Scientist: The target is a DUF7668 domain-containing protein from Pseudomonadota: MLKYCFHITPVSKDSEKQSLIPTAWRGVLTAIVDSIARGECEKLAEIPGVRPIADSKCREIYKNVEDYGVRLVELPEATWNTSACQWMEGYWEVLVDLFSEEEGASDLALNVRVYEAGLDYSFEVRAIYVP

The starting antibody Fv, with heavy (HC) and light (LC) chains each numbered sequentially, is: VH: DVQLQESGPSLVKPSQTLSLTCSVTGDEDDDDKWSWIRKFPGNRLEYMGYVFLPRVKSYNPSLKSRISITRDTSKNQYYLDLNSVTTEDTATYYCANFYFDYWGQGTLVTVSA VL: DIVLTQSPATLSVTPGNSVSLSCRASQSVKRYHHWYQQKSHESPRLLIKAASNRDSGIPSRFSGSGSGTDFTLSINSVETEDFGMYFCQQLRRGGRTFGGGTKLEIK

The two are predicted to dock like this:
Amino acid sequence: MLKYCFHITPVSKDSEKQSLIPTAWRGVLTAIVDSIARGECEKLAEIPGVRPIADSKCREIYKNVEDYGVRLVELPEATWNTSACQWMEGYWEVLVDLFSEEEGASDLALNVRVYEAGLDYSFEVRAIYVP
Amino acid sequence: DVQLQESGPSLVKPSQTLSLTCSVTGDEDDDDKWSWIRKFPGNRLEYMGYVFLPRVKSYNPSLKSRISITRDTSKNQYYLDLNSVTTEDTATYYCANFYFDYWGQGTLVTVSA
Amino acid sequence: DIVLTQSPATLSVTPGNSVSLSCRASQSVKRYHHWYQQKSHESPRLLIKAASNRDSGIPSRFSGSGSGTDFTLSINSVETEDFGMYFCQQLRRGGRTFGGGTKLEIK
């Protein structure tokens, strides 16, 4: 019997350093990006752990992507090599590097805040923009 | 409505540290990512930098060894520190939001002996 | 580093006439490009974002075009309130640089 979990990134509360995205959050973050790429931002709260988002916030997100003139694609595994988070004493600020049909790796990033919620996490979608 | 106001000394001596504050009102804590820009007497604009995460920041390489941008979330304020100033640092200093659609009024800082 | 070169440095125009301002990038900035207006004693004002999208409240006589390395700001039928400095900016990751500016002045 072997085991191993290759490339597991743990959750860290080190406010002195940024970290790669914890493996435990990657499924939810992927679902968020994929929903936005499909034009389904208004349905983000249907993803387990994702906080409700105002329609006006979704309109801002779509406008920022449209202003950049690209079409977002579903989130590839490559994002986990560059995307980052940092503990902020009560939540993590998260940046997920996005990809587009025109560019591959885009200058755009998704900003999410992650909170502890009992034994799980909750996710607040904040913005898409160029950091 | 978001409003930004720069404050700090109008005169700084060479070799000292220039310290400025950007006070933000009307933004309850959405998109609280702020940048510093300066305008030299010849009307040249220079992007100085921003901070997004406490440790995730982007500084203009020409300033990298001298600049620090920090925030105090309890006061909704952002700070610019520029070390070892010379007369070449005389400029009007602006803070602006990350999308550059909100700018402060600007504050003129003269570096002179 | 990406260098933005604006031309001309100064442009004299009679109100009512139309003008075009040029901004060239030393390498492609795609559409990550903004235009700003700055009048005397005022802060910069965002006019055009993402090369061609007017910011809220900007009059329709302002328009932007281009992508990659060549960008143009057009002002149809210049009004007296339009005189001042115009700056371009690139926003690719790793840098945010401004062009040297074009001064629009009354002829």

Colleague: All structures and binding outcomes here are computed predictions, with no experimental measurement behind them.

Scientist: Which way does affinity move with alanine in place of HC Tyr99, tyrosine in place of LC Leu91 and asparagine in place of LC Arg96?

Colleague: Sharply downward from the starting design, our reference, the predictions say. Arg96 hydrogen-bonds to the backbone of target Val130, which the shorter asparagine may not reach. Tyr99 and Leu91 only graze the target. The mutant has no reliable pose, and no single substitution can be blamed.

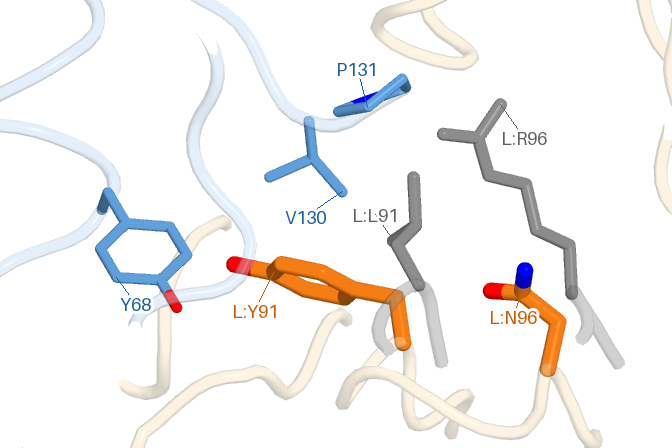
Tyrosine replacing LC Leu91 and asparagine replacing LC Arg96 near target Tyr68, Val130 and Pro131, with old side chains gray, new ones orange and target residues blue. In every panel, a dashed line is a polar contact in that particular model; a bond that most other predictions lack is treated as absent in the text.

Scientist: Does lysine in place of LC Arg93 help or hurt?

Colleague: It hurts predicted binding. Arg93 forms a salt bridge with target Asp97, hydrogen-bonds to the backbone of Asp107 and Leu108, and rests against Pro131. Lysine keeps the charge, yet its pose is uncertain. Arginine's broad guanidinium group probably serves several partners better than one amine can.

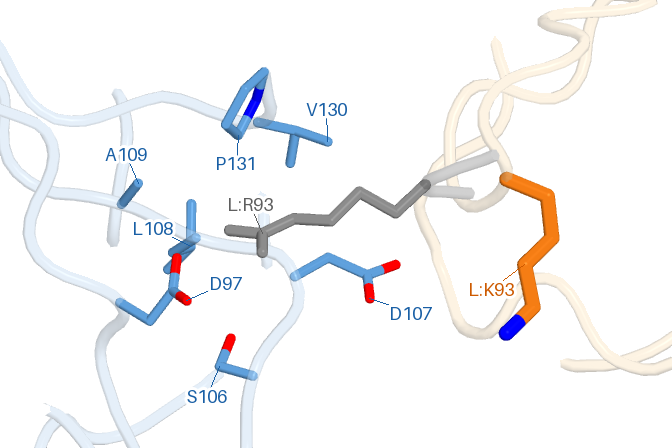
Lysine replacing LC Arg93, overlaid on the reference pose near target Asp97, Asp107 and Leu108.

Scientist: Does tyrosine in place of HC Phe100 weaken or strengthen the grip?

Colleague: Neither; the predicted grip is essentially unchanged, so the reference stays. Neither ring touches the target steadily. Elsewhere, HC Tyr99 gains a hydrogen bond to target Asn64, while HC Pro54 loses target Met88 and HC Arg55 loses its salt bridge to target Glu16, changes that may offset each other.

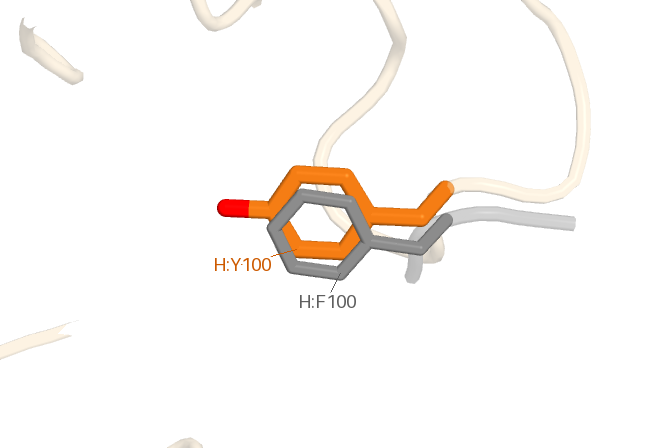
Tyrosine replacing HC Phe100, with no target residue close enough to be drawn.

Scientist: Does the mutant with serine in place of HC Asp30 outperform the reference?

Colleague: No, it is predicted to underperform. Asp30 makes a salt bridge with target Arg126. Neutral serine cannot, which may be why no dependable binding mode emerges.

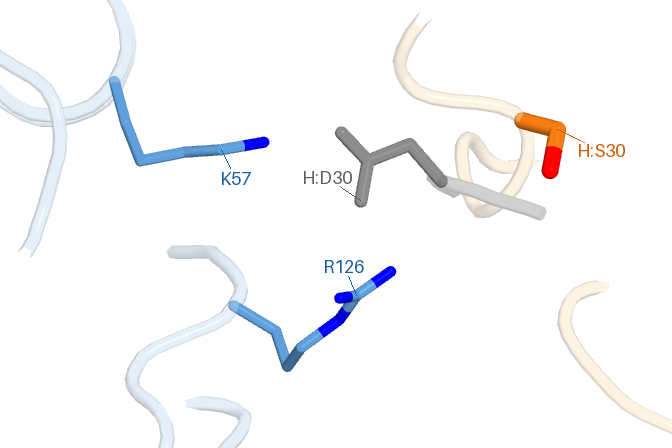
Serine replacing HC Asp30, near target Lys57 and Arg126.

Scientist: True or false: asparagine in place of HC Arg55 changes binding very little.

Colleague: False; modelled binding deteriorates. Arg55 pairs with the charge of target Glu16, hydrogen-bonds to its backbone and lies against Gln86. The mutant's placement is uncertain, plausibly because asparagine has neither the charge nor the reach.

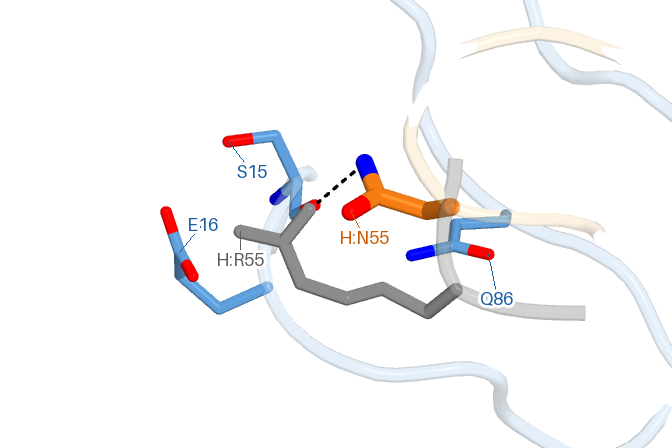
Asparagine replacing HC Arg55, near target Ser15, Glu16 and Gln86.

Scientist: Is binding better or worse with isoleucine in place of HC Val56, leucine in place of HC Tyr99 and tyrosine in place of LC Arg93?

Colleague: Far worse, by prediction, with no trustworthy pose. Val56 sits against target Gln18, and Tyr99 makes only glancing contact. Losing Arg93's salt bridge and hydrogen bonds is a likely contributor, though the other substitutions may add to the damage.

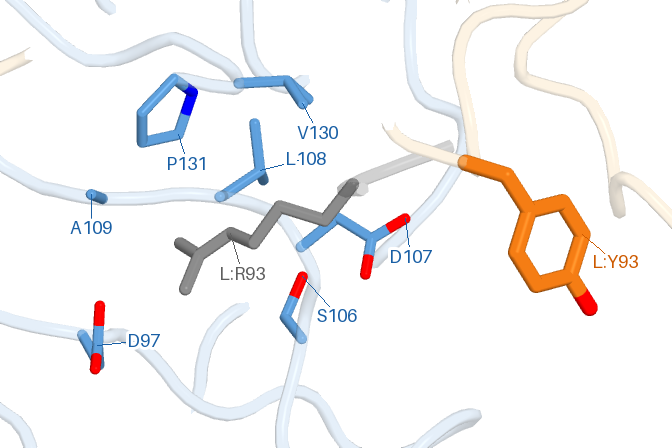
Tyrosine replacing LC Arg93, overlaid on the reference pose near target Asp97, Asp107 and Pro131.

Scientist: Where does affinity go with glycine in place of both HC Lys33 and LC Arg92?

Colleague: It likely drops steeply. Lys33 lies against target Tyr129, and Arg92 forms a salt bridge with target Asp107. Glycine removes both side chains and may loosen both loops. The mutant cannot be placed with confidence, and the two effects cannot be separated.

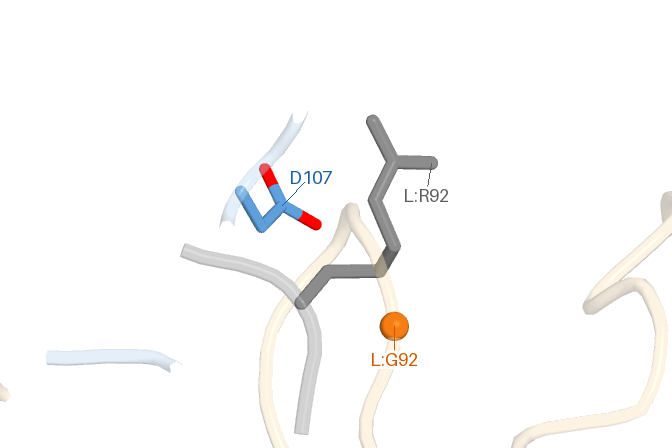
Glycine replacing LC Arg92, near target Asp107.

Scientist: Does tyrosine in place of both HC Phe52 and LC Asn53 help or hurt?

Colleague: It hurts predicted binding badly, leaving the pose unresolved. Phe52 nestles against target Leu95, Asn111 and Tyr129, where an added hydroxyl may not fit. Asn53 hydrogen-bonds to target Asp67, a link a bulky ring could disrupt. Either or both may be responsible.

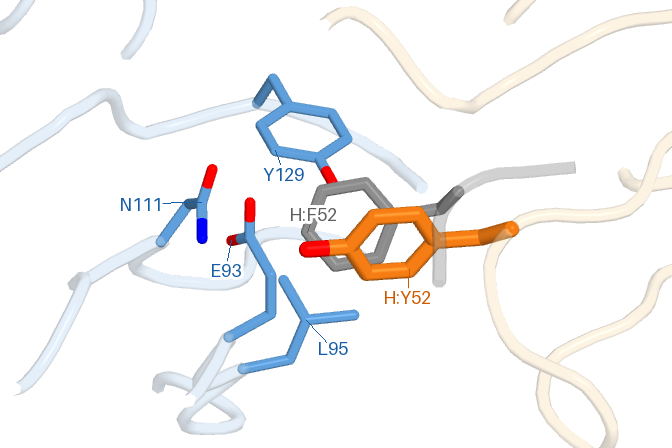
Tyrosine replacing HC Phe52, near target Glu93, Leu95, Asn111 and Tyr129.

Scientist: Is the grip weaker or stronger with threonine in place of HC Asp31 and arginine in place of LC Lys49?

Colleague: Weaker, as modelled, and without a clear pose. Asp31 only brushes target Arg126 and Ala127, though its charge may still attract that arginine. Lys49, in the framework, sits near the like-charged target Lys63, and arginine would keep that repulsion. These contacts don't establish the cause.

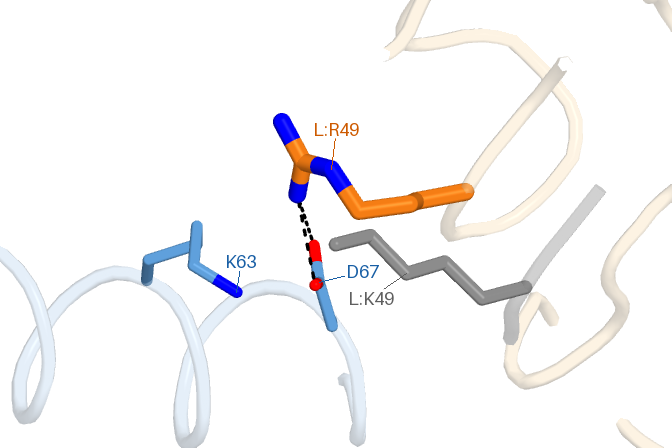
Arginine replacing LC Lys49, near target Lys63 and Asp67.

Scientist: Does isoleucine in place of LC Arg93 beat the reference?

Colleague: No, it is expected to bind less well, and its pose is doubtful. Isoleucine offers a hydrophobic surface, but no side-chain partner for target Asp97 or the backbone of Asp107 and Leu108. Together with the lysine result, this suggests the site needs both charge and multiple hydrogen bonds.

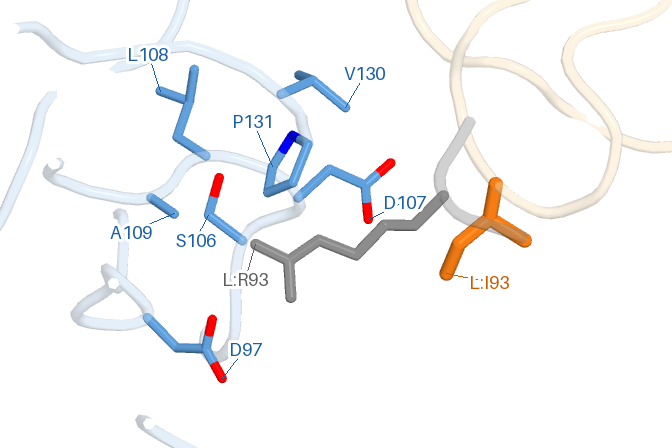
Isoleucine replacing LC Arg93, overlaid on the reference pose near target Asp97, Asp107 and Leu108.

Scientist: True or false: asparagine in place of LC Lys49 makes little difference.

Colleague: False; predicted binding deteriorates greatly, and no convincing pose remains. Removing a positive charge beside target Lys63 might seem useful, so the contacts don't explain this. An apparent repulsion can be a poor guide to a residue's overall contribution.

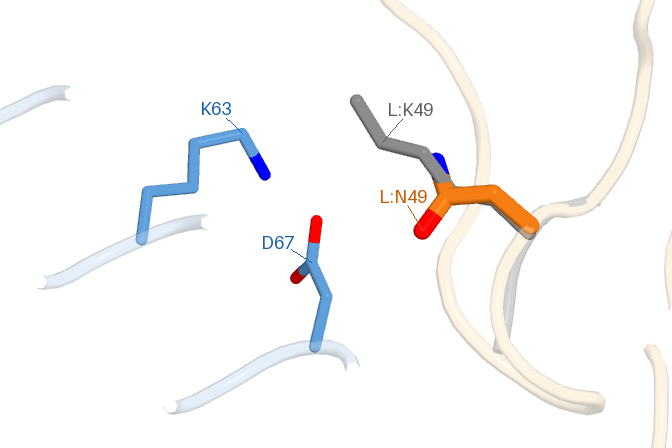
Asparagine replacing LC Lys49, overlaid on the reference pose near target Lys63 and Asp67.

Scientist: Would binding be better or worse with leucine in place of HC Asp29, histidine in place of HC Lys33 and glycine in place of LC Arg92?

Colleague: Much worse in the predictions, with no settled pose. Asp29 bonds to target Arg126 through its backbone, which leucine could in principle preserve. But Lys33's contact with target Tyr129 is put at risk, and Arg92's bridge to target Asp107 is impossible with glycine. Their individual shares are unknown.

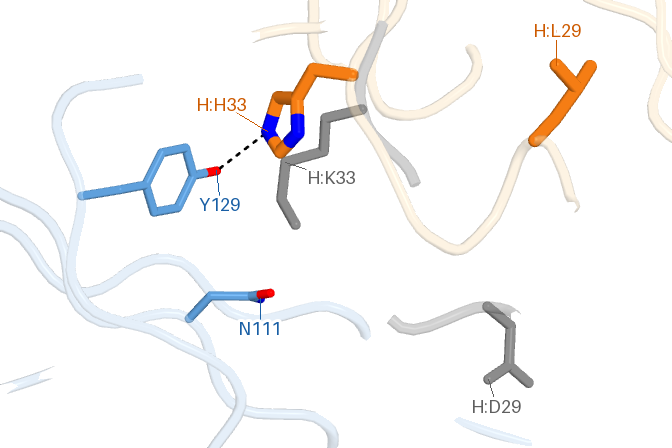
Histidine replacing HC Lys33 and leucine replacing HC Asp29, with target Asn111 and Tyr129.

Scientist: Which way does affinity shift with leucine in place of HC Phe98 and histidine in place of LC Leu91?

Colleague: Upward, by prediction, so this mutant becomes the reference. Phe98 covers target Tyr129, Val130 and Pro131, whereas leucine touches only Tyr129. Histidine packs against Val130, which Leu91 merely skims, and hydrogen-bonds to its backbone. HC Lys33 and Tyr50 gain hydrogen bonds to target Asn111 and Tyr129, respectively, although HC Asp32 now lies near the like-charged target Glu93. The smaller leucine may make room for histidine, but neither is tested alone.

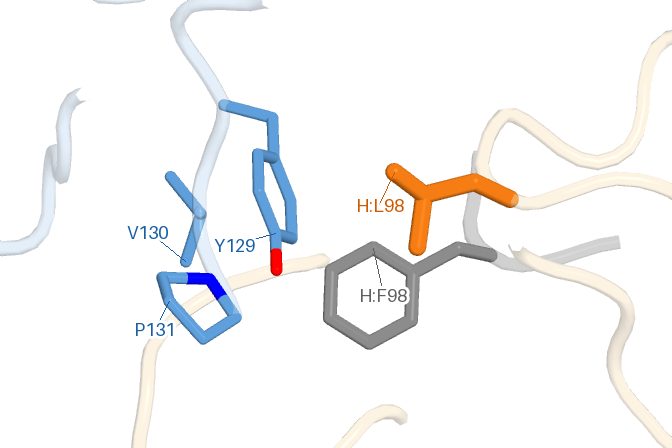
Leucine replacing HC Phe98, near target Tyr129, Val130 and Pro131.

Scientist: Do tryptophan in place of LC Tyr32 and isoleucine in place of LC Asn53 help or hurt?

Colleague: They hurt predicted binding severely. Tyr32 now rests against target Asp67, Tyr68 and Val130, but tryptophan keeps only Tyr68. Isoleucine loses Asn53's hydrogen bond to Asp67 and scarcely reaches it. Both loosen contact with the same target helix, which may explain the drop.

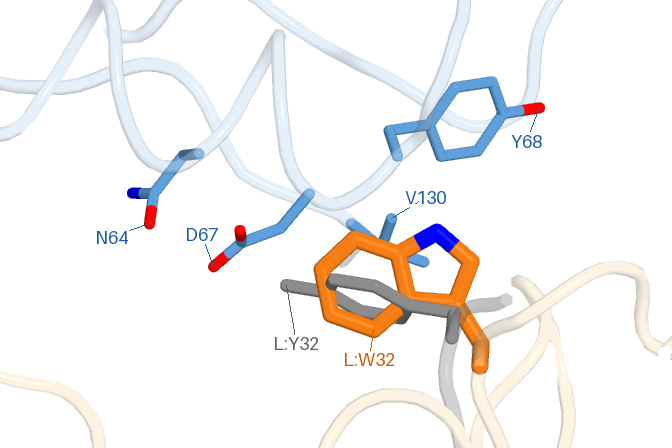
Tryptophan replacing LC Tyr32, near target Asn64, Asp67, Tyr68 and Val130.

Scientist: Does leucine in place of HC Pro54 weaken or strengthen the grip?

Colleague: It strengthens the predicted grip and joins the reference. Local contacts don't explain why: proline sits against target Gln86, while leucine only grazes Gln18 and Gln86. Farther away, LC Lys30 trades target Glu103 for Tyr68 and the Gly69 backbone, LC Arg31 gains a backbone hydrogen bond with target Asp67, and HC Tyr50 loses its bond to target Tyr129. Removing proline's constraint may let the antibody settle differently.

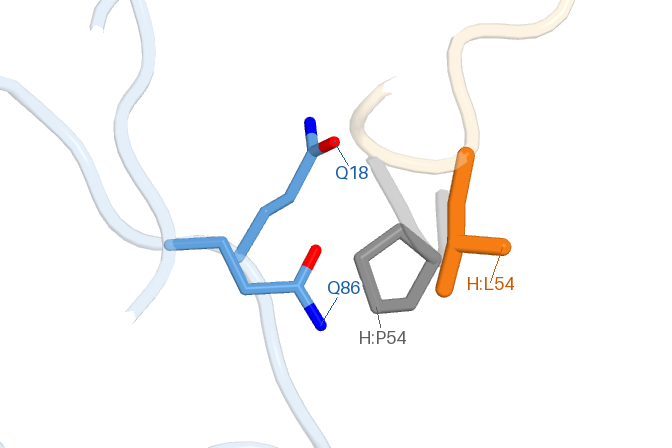
Leucine replacing HC Pro54 near target Gln18 and Gln86, with the previous binder overlaid on the new pose.

Scientist: Does a mutant with glutamate in place of HC Asp29, leucine in place of HC Asp32 and methionine in place of LC Tyr32 outperform the reference?

Colleague: Yes, it is predicted to, and all three carry forward. Glutamate keeps the backbone hydrogen bond to target Arg126. Leucine gives up a salt bridge with target Arg113, but packs against target Glu93, which aspartate likely repels. Methionine retains target Asp67, Tyr68 and Val130 while losing Asn64. HC Tyr50 also regains its bond to target Tyr129. Relieving the repulsion may help, but the credit belongs to the set.

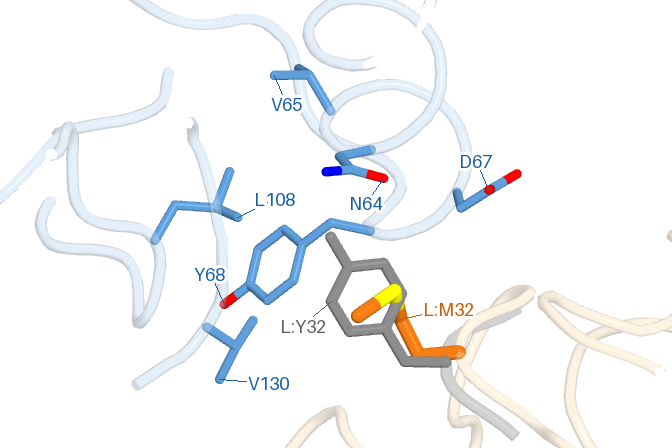
Methionine replacing LC Tyr32, near target Asn64, Asp67, Tyr68 and Val130.

Scientist: True or false: arginine in place of LC Lys30 with glycine in place of LC Arg92 changes binding very little.

Colleague: False; computed binding falls sharply, so the reference stays. Arg92 now lies against target Tyr68, hydrogen-bonds to its backbone and pairs with Glu103; glycine loses all of this. Arg30 picks up Glu103 and keeps lysine's bond to the Gly69 backbone, but leaves Tyr68. The pose shifts, and HC Lys33 and Tyr50 lose their hydrogen bonds. Uncovering Tyr68 may be costly, though neither substitution is isolated.

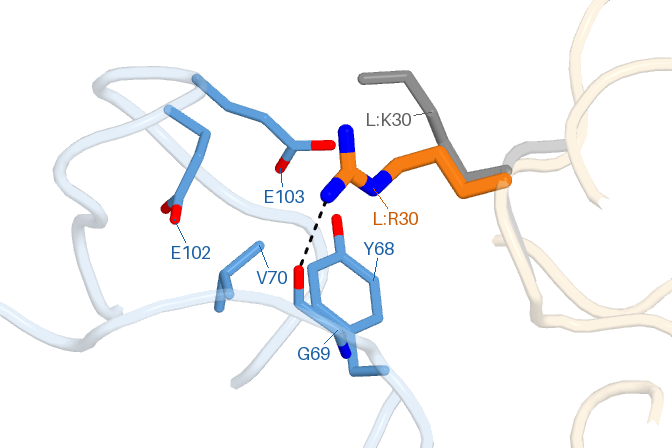
Arginine replacing LC Lys30 near target Tyr68, Gly69 and Glu103, with the previous binder overlaid on the new pose.

Scientist: Which design comes out best?

Colleague: The one with HC Glu29, Leu32, Leu54 and Leu98 plus LC Met32 and His91. It has a confidently modelled interface and is predicted to bind far better than the start: VH: DVQLQESGPSLVKPSQTLSLTCSVTGDEEDDLKWSWIRKFPGNRLEYMGYVFLLRVKSYNPSLKSRISITRDTSKNQYYLDLNSVTTEDTATYYCANLYFDYWGQGTLVTVSA VL: DIVLTQSPATLSVTPGNSVSLSCRASQSVKRMHHWYQQKSHESPRLLIKAASNRDSGIPSRFSGSGSGTDFTLSINSVETEDFGMYFCQQHRRGGRTFGGGTKLEIK

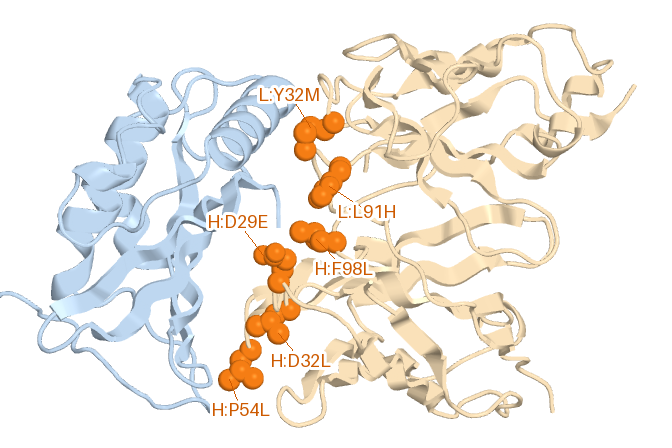
The final complex, with the target pale blue, the binder pale orange and side chains that differ from the start as orange spheres.

Scientist: What does this target want from a binder?

Colleague: The predictions favor close packing and hydrogen bonding around target Tyr129, Val130 and Pro131, supplied by HC Lys33, Tyr50 and Leu98 and LC His91. They favor nonpolar side chains at HC 32 and 52, against target Glu93 and Leu95, and leucine over proline at HC 54. Target Asp67 and Tyr68 suit flexible methionine at LC 32, flanked by the long, basic LC Lys30, Arg31 and Arg92.

They also favor keeping HC Asp30, HC Arg55, LC Lys49 and LC Arg93, where single substitutions lower predicted binding. Those tests use the starting design, and partners shift: in the final one, Asp30 bonds to target Tyr91 and Arg113, Arg55 meets target Gln18, and Arg93 pairs with target Glu103.

Avoid stripping those charges or treating lysine as equivalent to arginine. With less certainty, since the evidence comes from combined substitutions, avoid glycine at LC 92, tryptophan at LC 32, bulky replacements for LC Asn53 and an acidic residue facing target Glu93.